# Mutations in a minibinder against a bacterial Sel1 repeat protein

The target is a bacterial Sel1 repeat family protein.

Target sequence: MKSLKVIALFIISLLNAELTHYERGVLLYEQRASKAEGLNANTEIIDQAINEFLKGYKTSGSELSSGIYLLRCYYYKGKFVAEDDQKKKDFFNQGKALGEKLIELYPEAAGAYYWYLVNLGSWAEVYGILSAAKEGVANTMRKVFN

Starting binder sequence: SEEVKKEVEEIIEEIEKYLPSMEPDEREPHKVLFDILVEMFKEALGSEEALEEVKRMLQKFYEIMRTGKGQ

Predicted structure:
């Protein structure tokens, strides 16, 4: 009797455990493609993840980790959600701009460079300037992977 | 040298075999960077120093992609 009550209280405690905004964002992000065939539900999940990461970005101790996931989210929206080239440009512009800021603030954060490059390459492609931007991208790749 | 070039080609082949095992939305961002690295390899073919550089970059890229720890 008492062991069942203790087990039930433990389970209830786990269900009420507070997650950080960053941690909530990660759980939502992992479900971003849970209904890949019906993309409308995926839009809601990725937008909720972005909202949590925006809050985590403004929270001491999770600025960098949330910022890197925002780069992942902006790429995801630009690549898989955006309906036309202008919307793709809008998301990749956001990813490129945030990535530049993160690298300036955290010049040794490999994850920030990685996802910055993903947004930068996608940005250059959708603007039709990949061949002209190629050297800038390659130089950033050398900084990151050397 | 021909030996370093062959080593780079082998790494590229390993990555090409690994990529299809990923879900599309996970694979595609890695493919953005991989395609750029392959172009850098093609441009490096006349330089031993450039080939060594591209080799190191591909090795690090593959490690990050395979482990998911470059985040």
């Amino acid at each position: 009797m008492k062991s069942l009550k203790v087990i039930a209280l433990f389970i209830i405690s786990l269900l009420n455990a507070e997650l950080t905004h960053y941690e909530r964002g990660v759980l939502l992000y992992e479900q971003r493609a849970s209904k890949a065939e019906g993309l409308n539900a995926n839009t809601e999940i990725i937008d909720q993840a972005i909202n949590e990461f925006l809050k985590g970005y403004k929270t001491s101790g999770s600025e960098l980790s949330s910022g890197i996931y925002l780069l992942r989210c902006y790429y995801y929206k630009g690549k898989f959600v955006a309906e036309d080239d202008q919307k793709k440009k809008d998301f990749f512009n956001q990813g490129k701009a945030l990535g530049e800021k993160l690298i300036e603030l955290y010049p040794e954060a490999a994850g920030a460079y990685y996802w910055y490059l993903v947004n930068l390459g996608s940005w250059a492609e959708v603007y039709g300037i990949l061949s002209a931007a190629k050297e800038g991208v390659a130089n950033t790749m050398r900084k990151v992977f050397n | 040298s021909e030996e370093v070039k062959k080593e780079v080609e082998e790494i590229i082949e390993e990555i090409e075999k690994y990529l299809p095992s990923m879900e599309p939305d996970e694979r595609e961002p890695h493919k953005v960077l991989f395609d750029i690295l392959v172009e850098m390899f093609k441009e490096a073919l006349g330089s031993e120093e450039a080939l060594e550089e591209v080799k190191r970059m591909l090795q690090k890229f593959y490690e990050i992609m395979r482990t998911g720890k470059g985040q």

All structures here are computed, and every reported effect on binding rests on a calculation, with no experiment behind it.

Mutant 1. From what the model says, E28V with F61K likely diminishes binding greatly relative to the template, the best design so far and here the starting binder. Binder E28, in helix 2, lies against target K79 and F80, while F61, in helix 3, meets target Y114 and F145. The mutant has no reliable pose. Putting a charge among aromatic rings is plausibly costly, but the two effects cannot be separated.

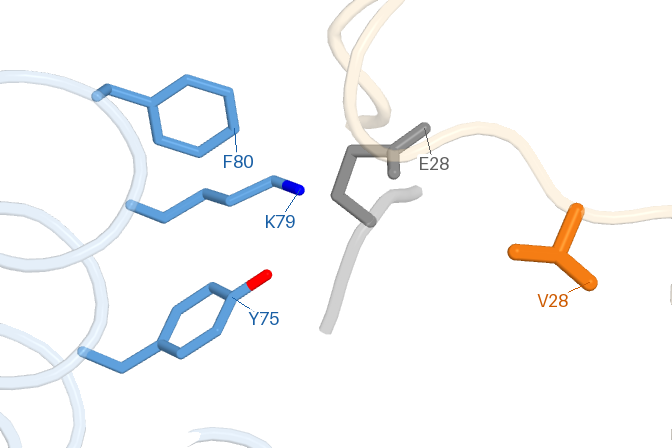
E28V near target Y75, K79 and F80, with the mutant laid onto the template's pose, the old side chain gray, the new one orange and target residues blue. Dashes in these pictures mark polar contacts in a single prediction; some don't hold up in repeat predictions, and the text doesn't count them.

Mutant 2. The changes are M40F and K60L, and the predicted hold on the target is much looser. In the template, binder M40 fits against target A138, M141 and R142, and K60 rests on target F145. The model cannot place the mutant with confidence. A rigid ring may not fit where methionine bends, and leucine lacks lysine's reach. Neither mutation is kept.

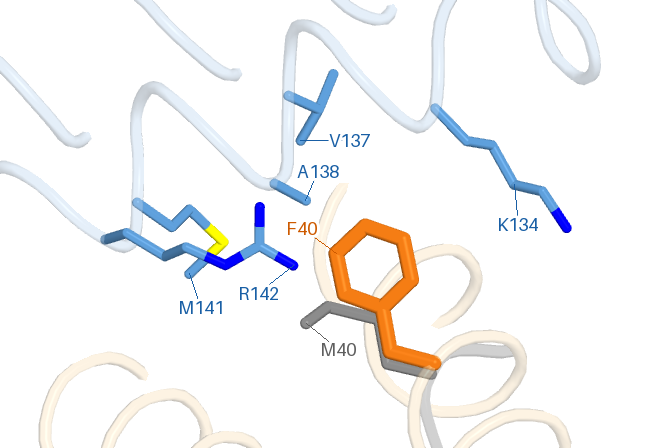
M40F beside target K134, V137, A138, M141 and R142.

Mutant 3. For E53K with K60R, the computed binding verdict is worsened. Binder E53, in helix 3, forms a salt bridge with target R142 and a hydrogen bond with target N146, whereas K53 makes no lasting contact. R60 still lies against target F145, so the charge reversal at 53 is the likelier cause. The template stands.

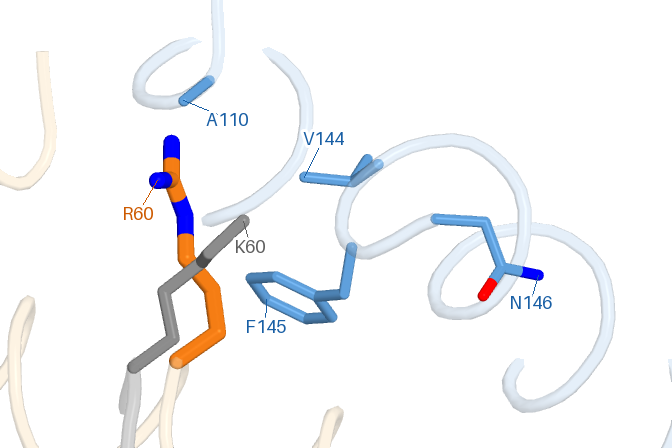
K60R with target A110, V144, F145 and N146.

Mutant 4. When P29F and M57F enter the template, predicted binding is severely weakened. Binder P29 nestles against target Y75, W115 and V118, and M57 against target M141, R142 and F145. No dependable pose emerges for the mutant. Both sites are already well enclosed, so either new ring may be too bulky.

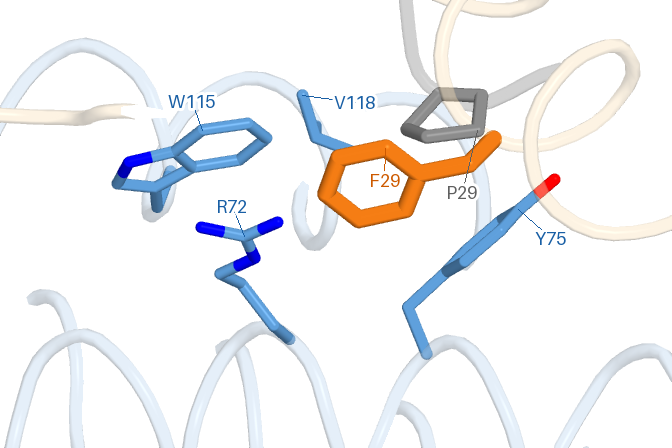
P29F among target R72, Y75, W115 and V118.

Mutant 5. According to the model, E28L with M40I likely diminishes binding sharply, and the mutant's placement is uncertain. Leucine removes an acid beside target K79, as valine did. Isoleucine branches close to the backbone and may not follow methionine's path along target A138, M141 and R142. Either could be responsible, and both are dropped.

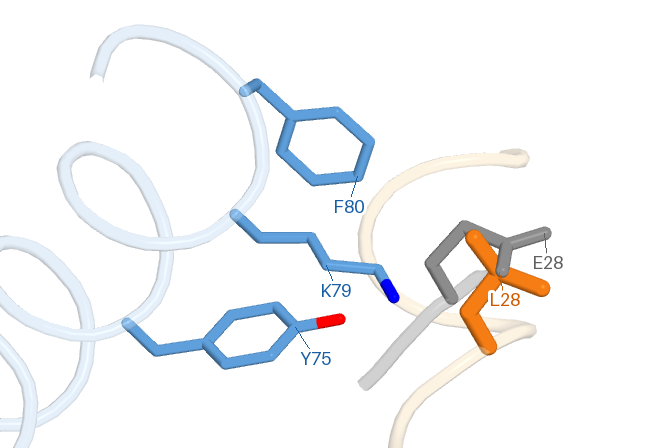
E28L near target Y75, K79 and F80.

Mutant 6. The change is H30K, and the modelled hold is looser. Binder H30, in helix 2, both hydrogen-bonds to target Y114 and lies against it, while lysine only grazes it. Binder F61 and I64 lose their contacts with Y114 too. A ring at position 30 seems to help organize this aromatic cluster, and the template keeps its histidine.

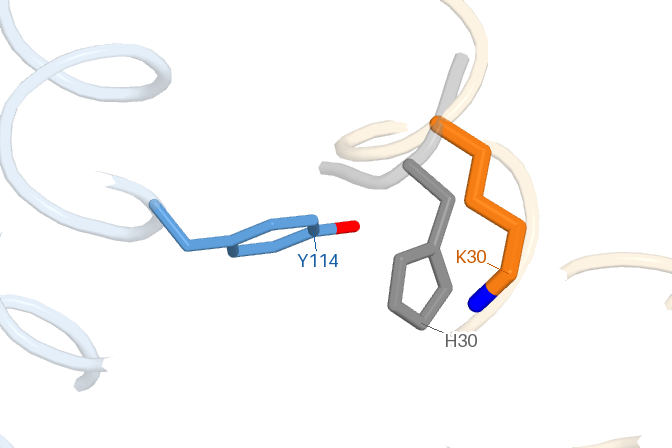
H30K beside target Y114.

Mutant 7. With E43Q and E53R, the predicted verdict on binding is greatly worsened. The template's E43 and E53 form salt bridges with target K134 and R142, respectively. Glutamine neutralizes one acid, and arginine turns the other into a like charge facing R142. The mutant has no trustworthy pose, consistent with losing both ion pairs.

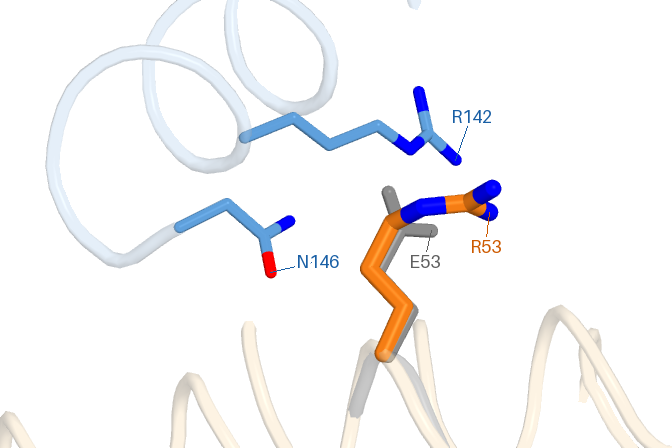
E53R near target R142 and N146, with the mutant laid onto the template's pose.

Mutant 8. Once L37M is introduced, computed binding is much weakened. Binder L37, in helix 2, touches target M141, and the mutant cannot be docked with confidence. Methionine is also hydrophobic, so leucine's compact, branched shape may be what matters, although that contact hardly explains so large a loss.

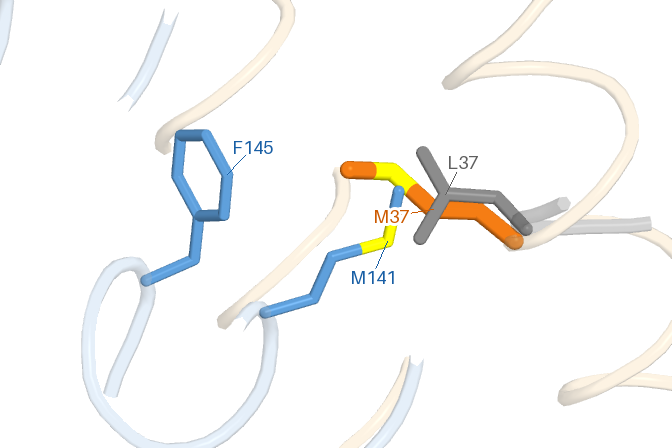
L37M with target M141 and F145.

Mutant 9. From what the model says, K17E with K69E likely enhances binding. Neither binder position, 17 in helix 1 or 69 in the terminal loop, touches the target steadily before or after, and binder L33 even loses its contact with target M141. The contacts therefore do not explain the gain. A more negative binder may suit the lysines and arginines around the site. Both mutations join the template.

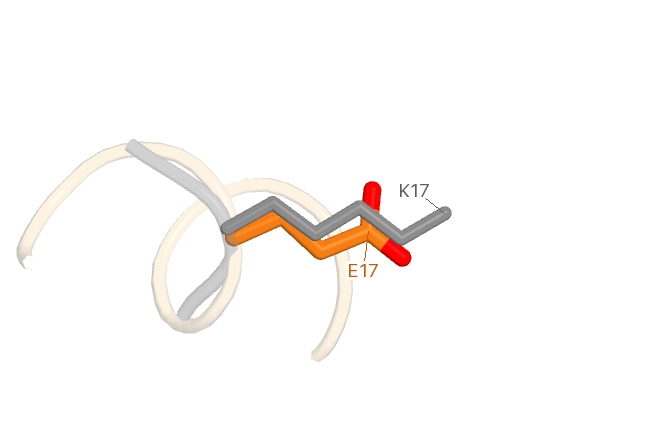
K17E, with no target residue close enough to be drawn.

Mutant 10. The changes are H30Y and G70D, and the predicted hold is tighter. Where histidine met only target Y114, tyrosine hydrogen-bonds to that residue's backbone and extends across target Y114, L117 and V118. In the binder's loop, D70 gives up glycine's faint contact with target G111 and W115. The pose shifts: binder M22 and E26 reach target Y114, and D25 gains a backbone hydrogen bond to target Y75. In exchange, D25 leaves target R32 and Y76, and binder E28 leaves target K79. The larger ring is the likelier source of the gain, though it is not tested alone. This mutant becomes the template.

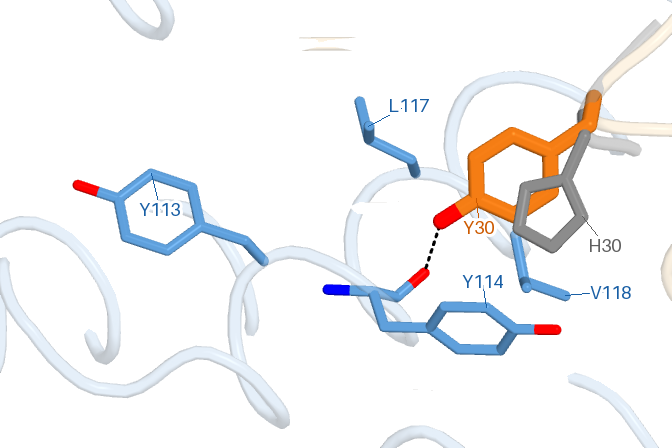
H30Y among target Y113, Y114, L117 and V118, with the old binder laid onto the new pose.

Mutant 11. For E53Y alone, the modelled binding verdict is far worse. Tyrosine could in principle stack against target R142, but it cannot replace glutamate's salt bridge, and no convincing pose is found. Together with the lysine and arginine mutants, this suggests that position 53 needs its negative charge.

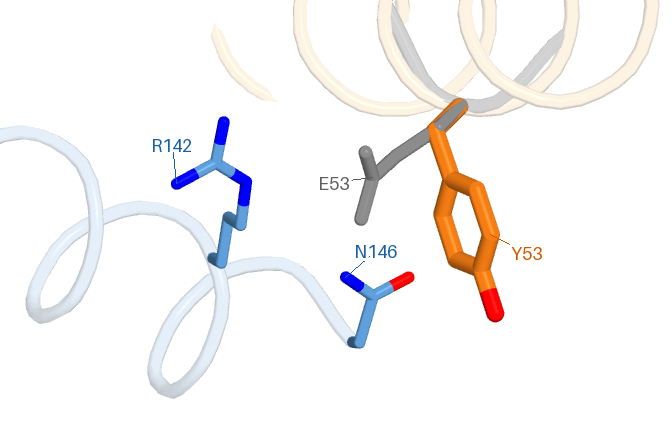
E53Y near target R142 and N146, with the mutant laid onto the template's pose.

Mutant 12. When L37E and E53Y are introduced together, predicted binding is greatly weakened and the pose is unreliable. The acid facing target R142 is again missing, and a charge replaces the leucine against target M141. That seems poor chemistry for a nonpolar contact, but E53Y suffices for a large loss, so the cost of L37E is unknown.

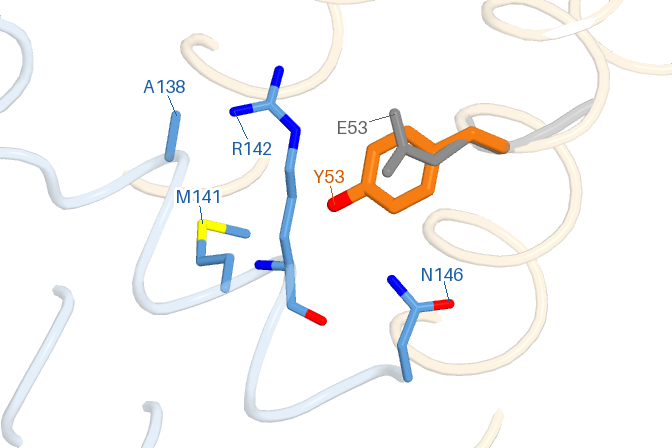
E53Y with target A138, M141, R142 and N146, the mutant laid onto the template's pose.

Mutant 13. By the model's account, E53Y with I64F likely diminishes binding heavily. Binder I64, in helix 3, sits among target Y113, Y114, L117 and F145, where a ring might be crowded. The mutant has no secure placement, however, and E53Y again masks its partner's effect. The template is unchanged.

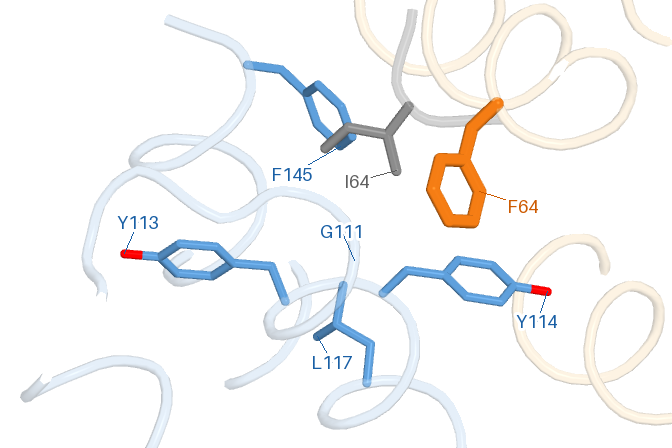
I64F among target G111, Y113, Y114, L117 and F145.

Mutant 14. The change is K60V, and the computed hold is far looser, with no credible pose. Binder K60 lies along target F145, probably through the hydrocarbon part of its side chain. Arginine preserved that contact in mutant 3, whereas valine is short and poorly suited to a helix. Reach may matter more here than hydrophobicity.

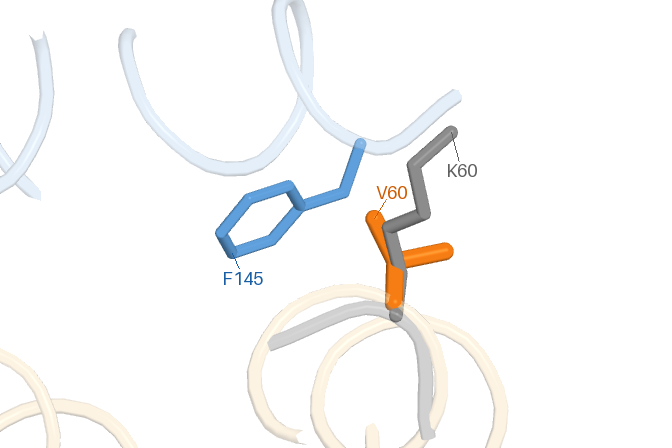
K60V beside target F145, with the mutant laid onto the template's pose.

Mutant 15. For R56M, the predicted binding verdict is much worsened. Binder R56, in helix 3, only brushes target N146, and methionine makes no steady contact. Binder F61 loses target L117 and T67 loses target A110, while binder P29, E43 and Q71 gain contacts with target Y75, K134 and A110, respectively. These exchanges do not account for the size of the loss. Arginine stays.

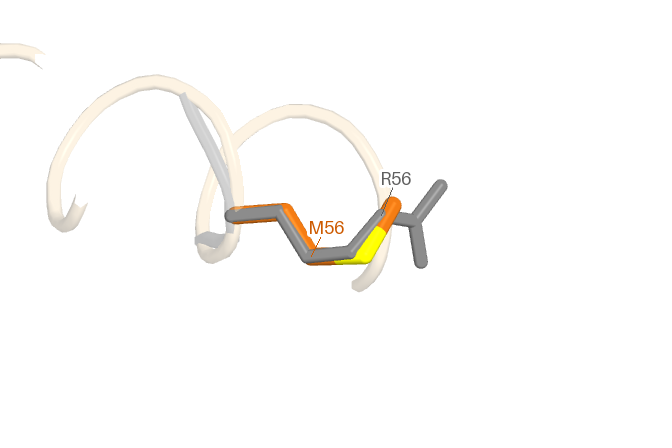
R56M, with the old binder laid onto the new pose and no target residue close enough to be drawn.

Mutant 16. With F61L introduced, modelled binding is strongly weakened. Binder F61 spans target L117 and F145, but leucine reaches only F145. The pose shifts, restoring contacts of binder D25 with target R32 and of E28 with target K79 and F80, while undoing those that M22, D25 and E26 gained in mutant 10. The full ring appears to support the template's pose, so it is retained.

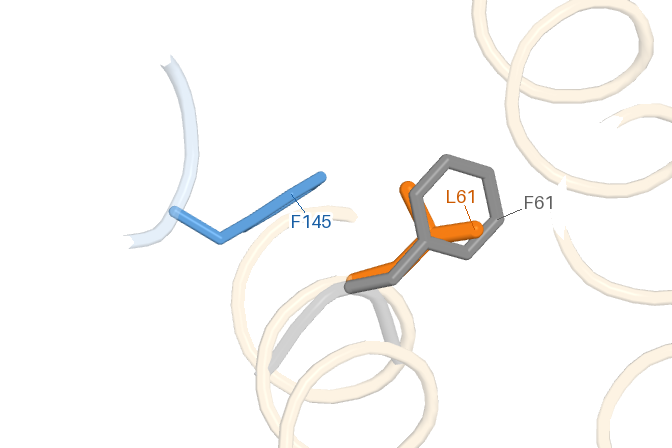
F61L beside target F145, with the old binder laid onto the new pose.

Mutant 17. From what the model says, V8I with V32I likely diminishes binding greatly. Binder V8, in helix 1, has no steady target contact, while V32, in helix 2, lies against target A124 and E125. The mutant's pose is in doubt. An extra carbon could crowd the interface at 32 or disturb the binder's fold at 8, and neither mutation is kept.

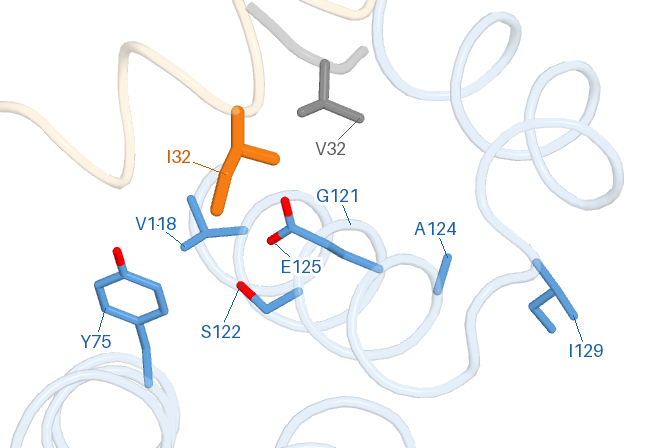
V32I near target V118, G121, S122, A124 and E125.

Mutant 18. The change is E26L, and the predicted hold is tighter. Binder E26, early in helix 2, hydrogen-bonds to target Y114 and touches Y114 and W115. Leucine instead settles against target Y75, W115 and V118, a largely nonpolar patch that plausibly favors it over an acid. Binder I36 gains target M141 and E69 gains target Y114, while M22, V32 and T67 lose contacts with target Y114, E125 and A110, respectively. The mutation is kept.

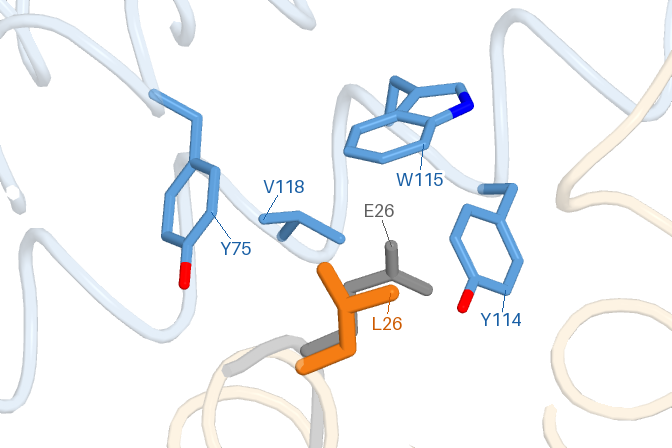
E26L among target Y75, Y114, W115 and V118.

Mutant 18 is the best design overall, carrying K17E, E26L, H30Y, K69E and G70D. It is predicted to bind far better than the starting design, and its interface is modelled with confidence.

Final binder sequence: SEEVKKEVEEIIEEIEEYLPSMEPDLREPYKVLFDILVEMFKEALGSEEALEEVKRMLQKFYEIMRTGEDQ

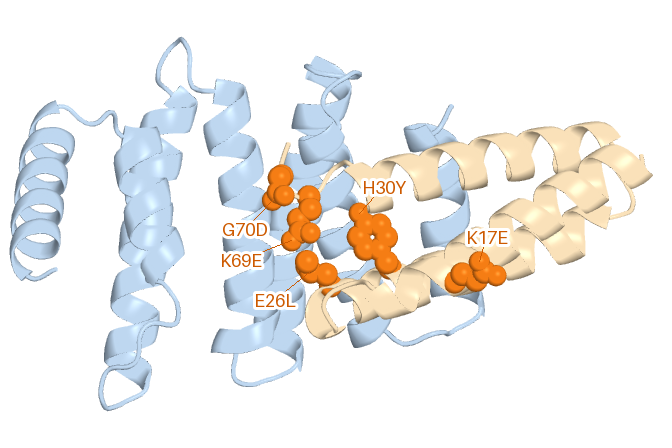
The final complex, with the target pale blue, the binder pale orange and side chains that differ from the start as orange spheres.

The predictions favor a closely fitted hydrophobic face on binder helices 2 and 3. Leucine at 26 suits target Y75, W115 and V118, and a ring at 30, with tyrosine in the best design, covers target Y114, L117 and V118. Position 61 favors phenylalanine against target L117 and F145, position 37 leucine against target M141, and position 60 a long side chain over F145. Binder P29, L33, I36, M40, M57 and I64 complete the face, although none is tested singly.

At the rim, the predictions favor acids facing the target's basic residues, most clearly binder E53 opposite R142. In the final model, binder E28 and E39 also pair with target K79 and K134. Glutamates at 17 and 69 help as a pair, and R56 is worth keeping, both for unclear reasons. The changes to avoid are removing the acid at 53, placing lysine at 30, shortening 60 or 61, and probably adding bulk or charge to nonpolar sites that are already filled.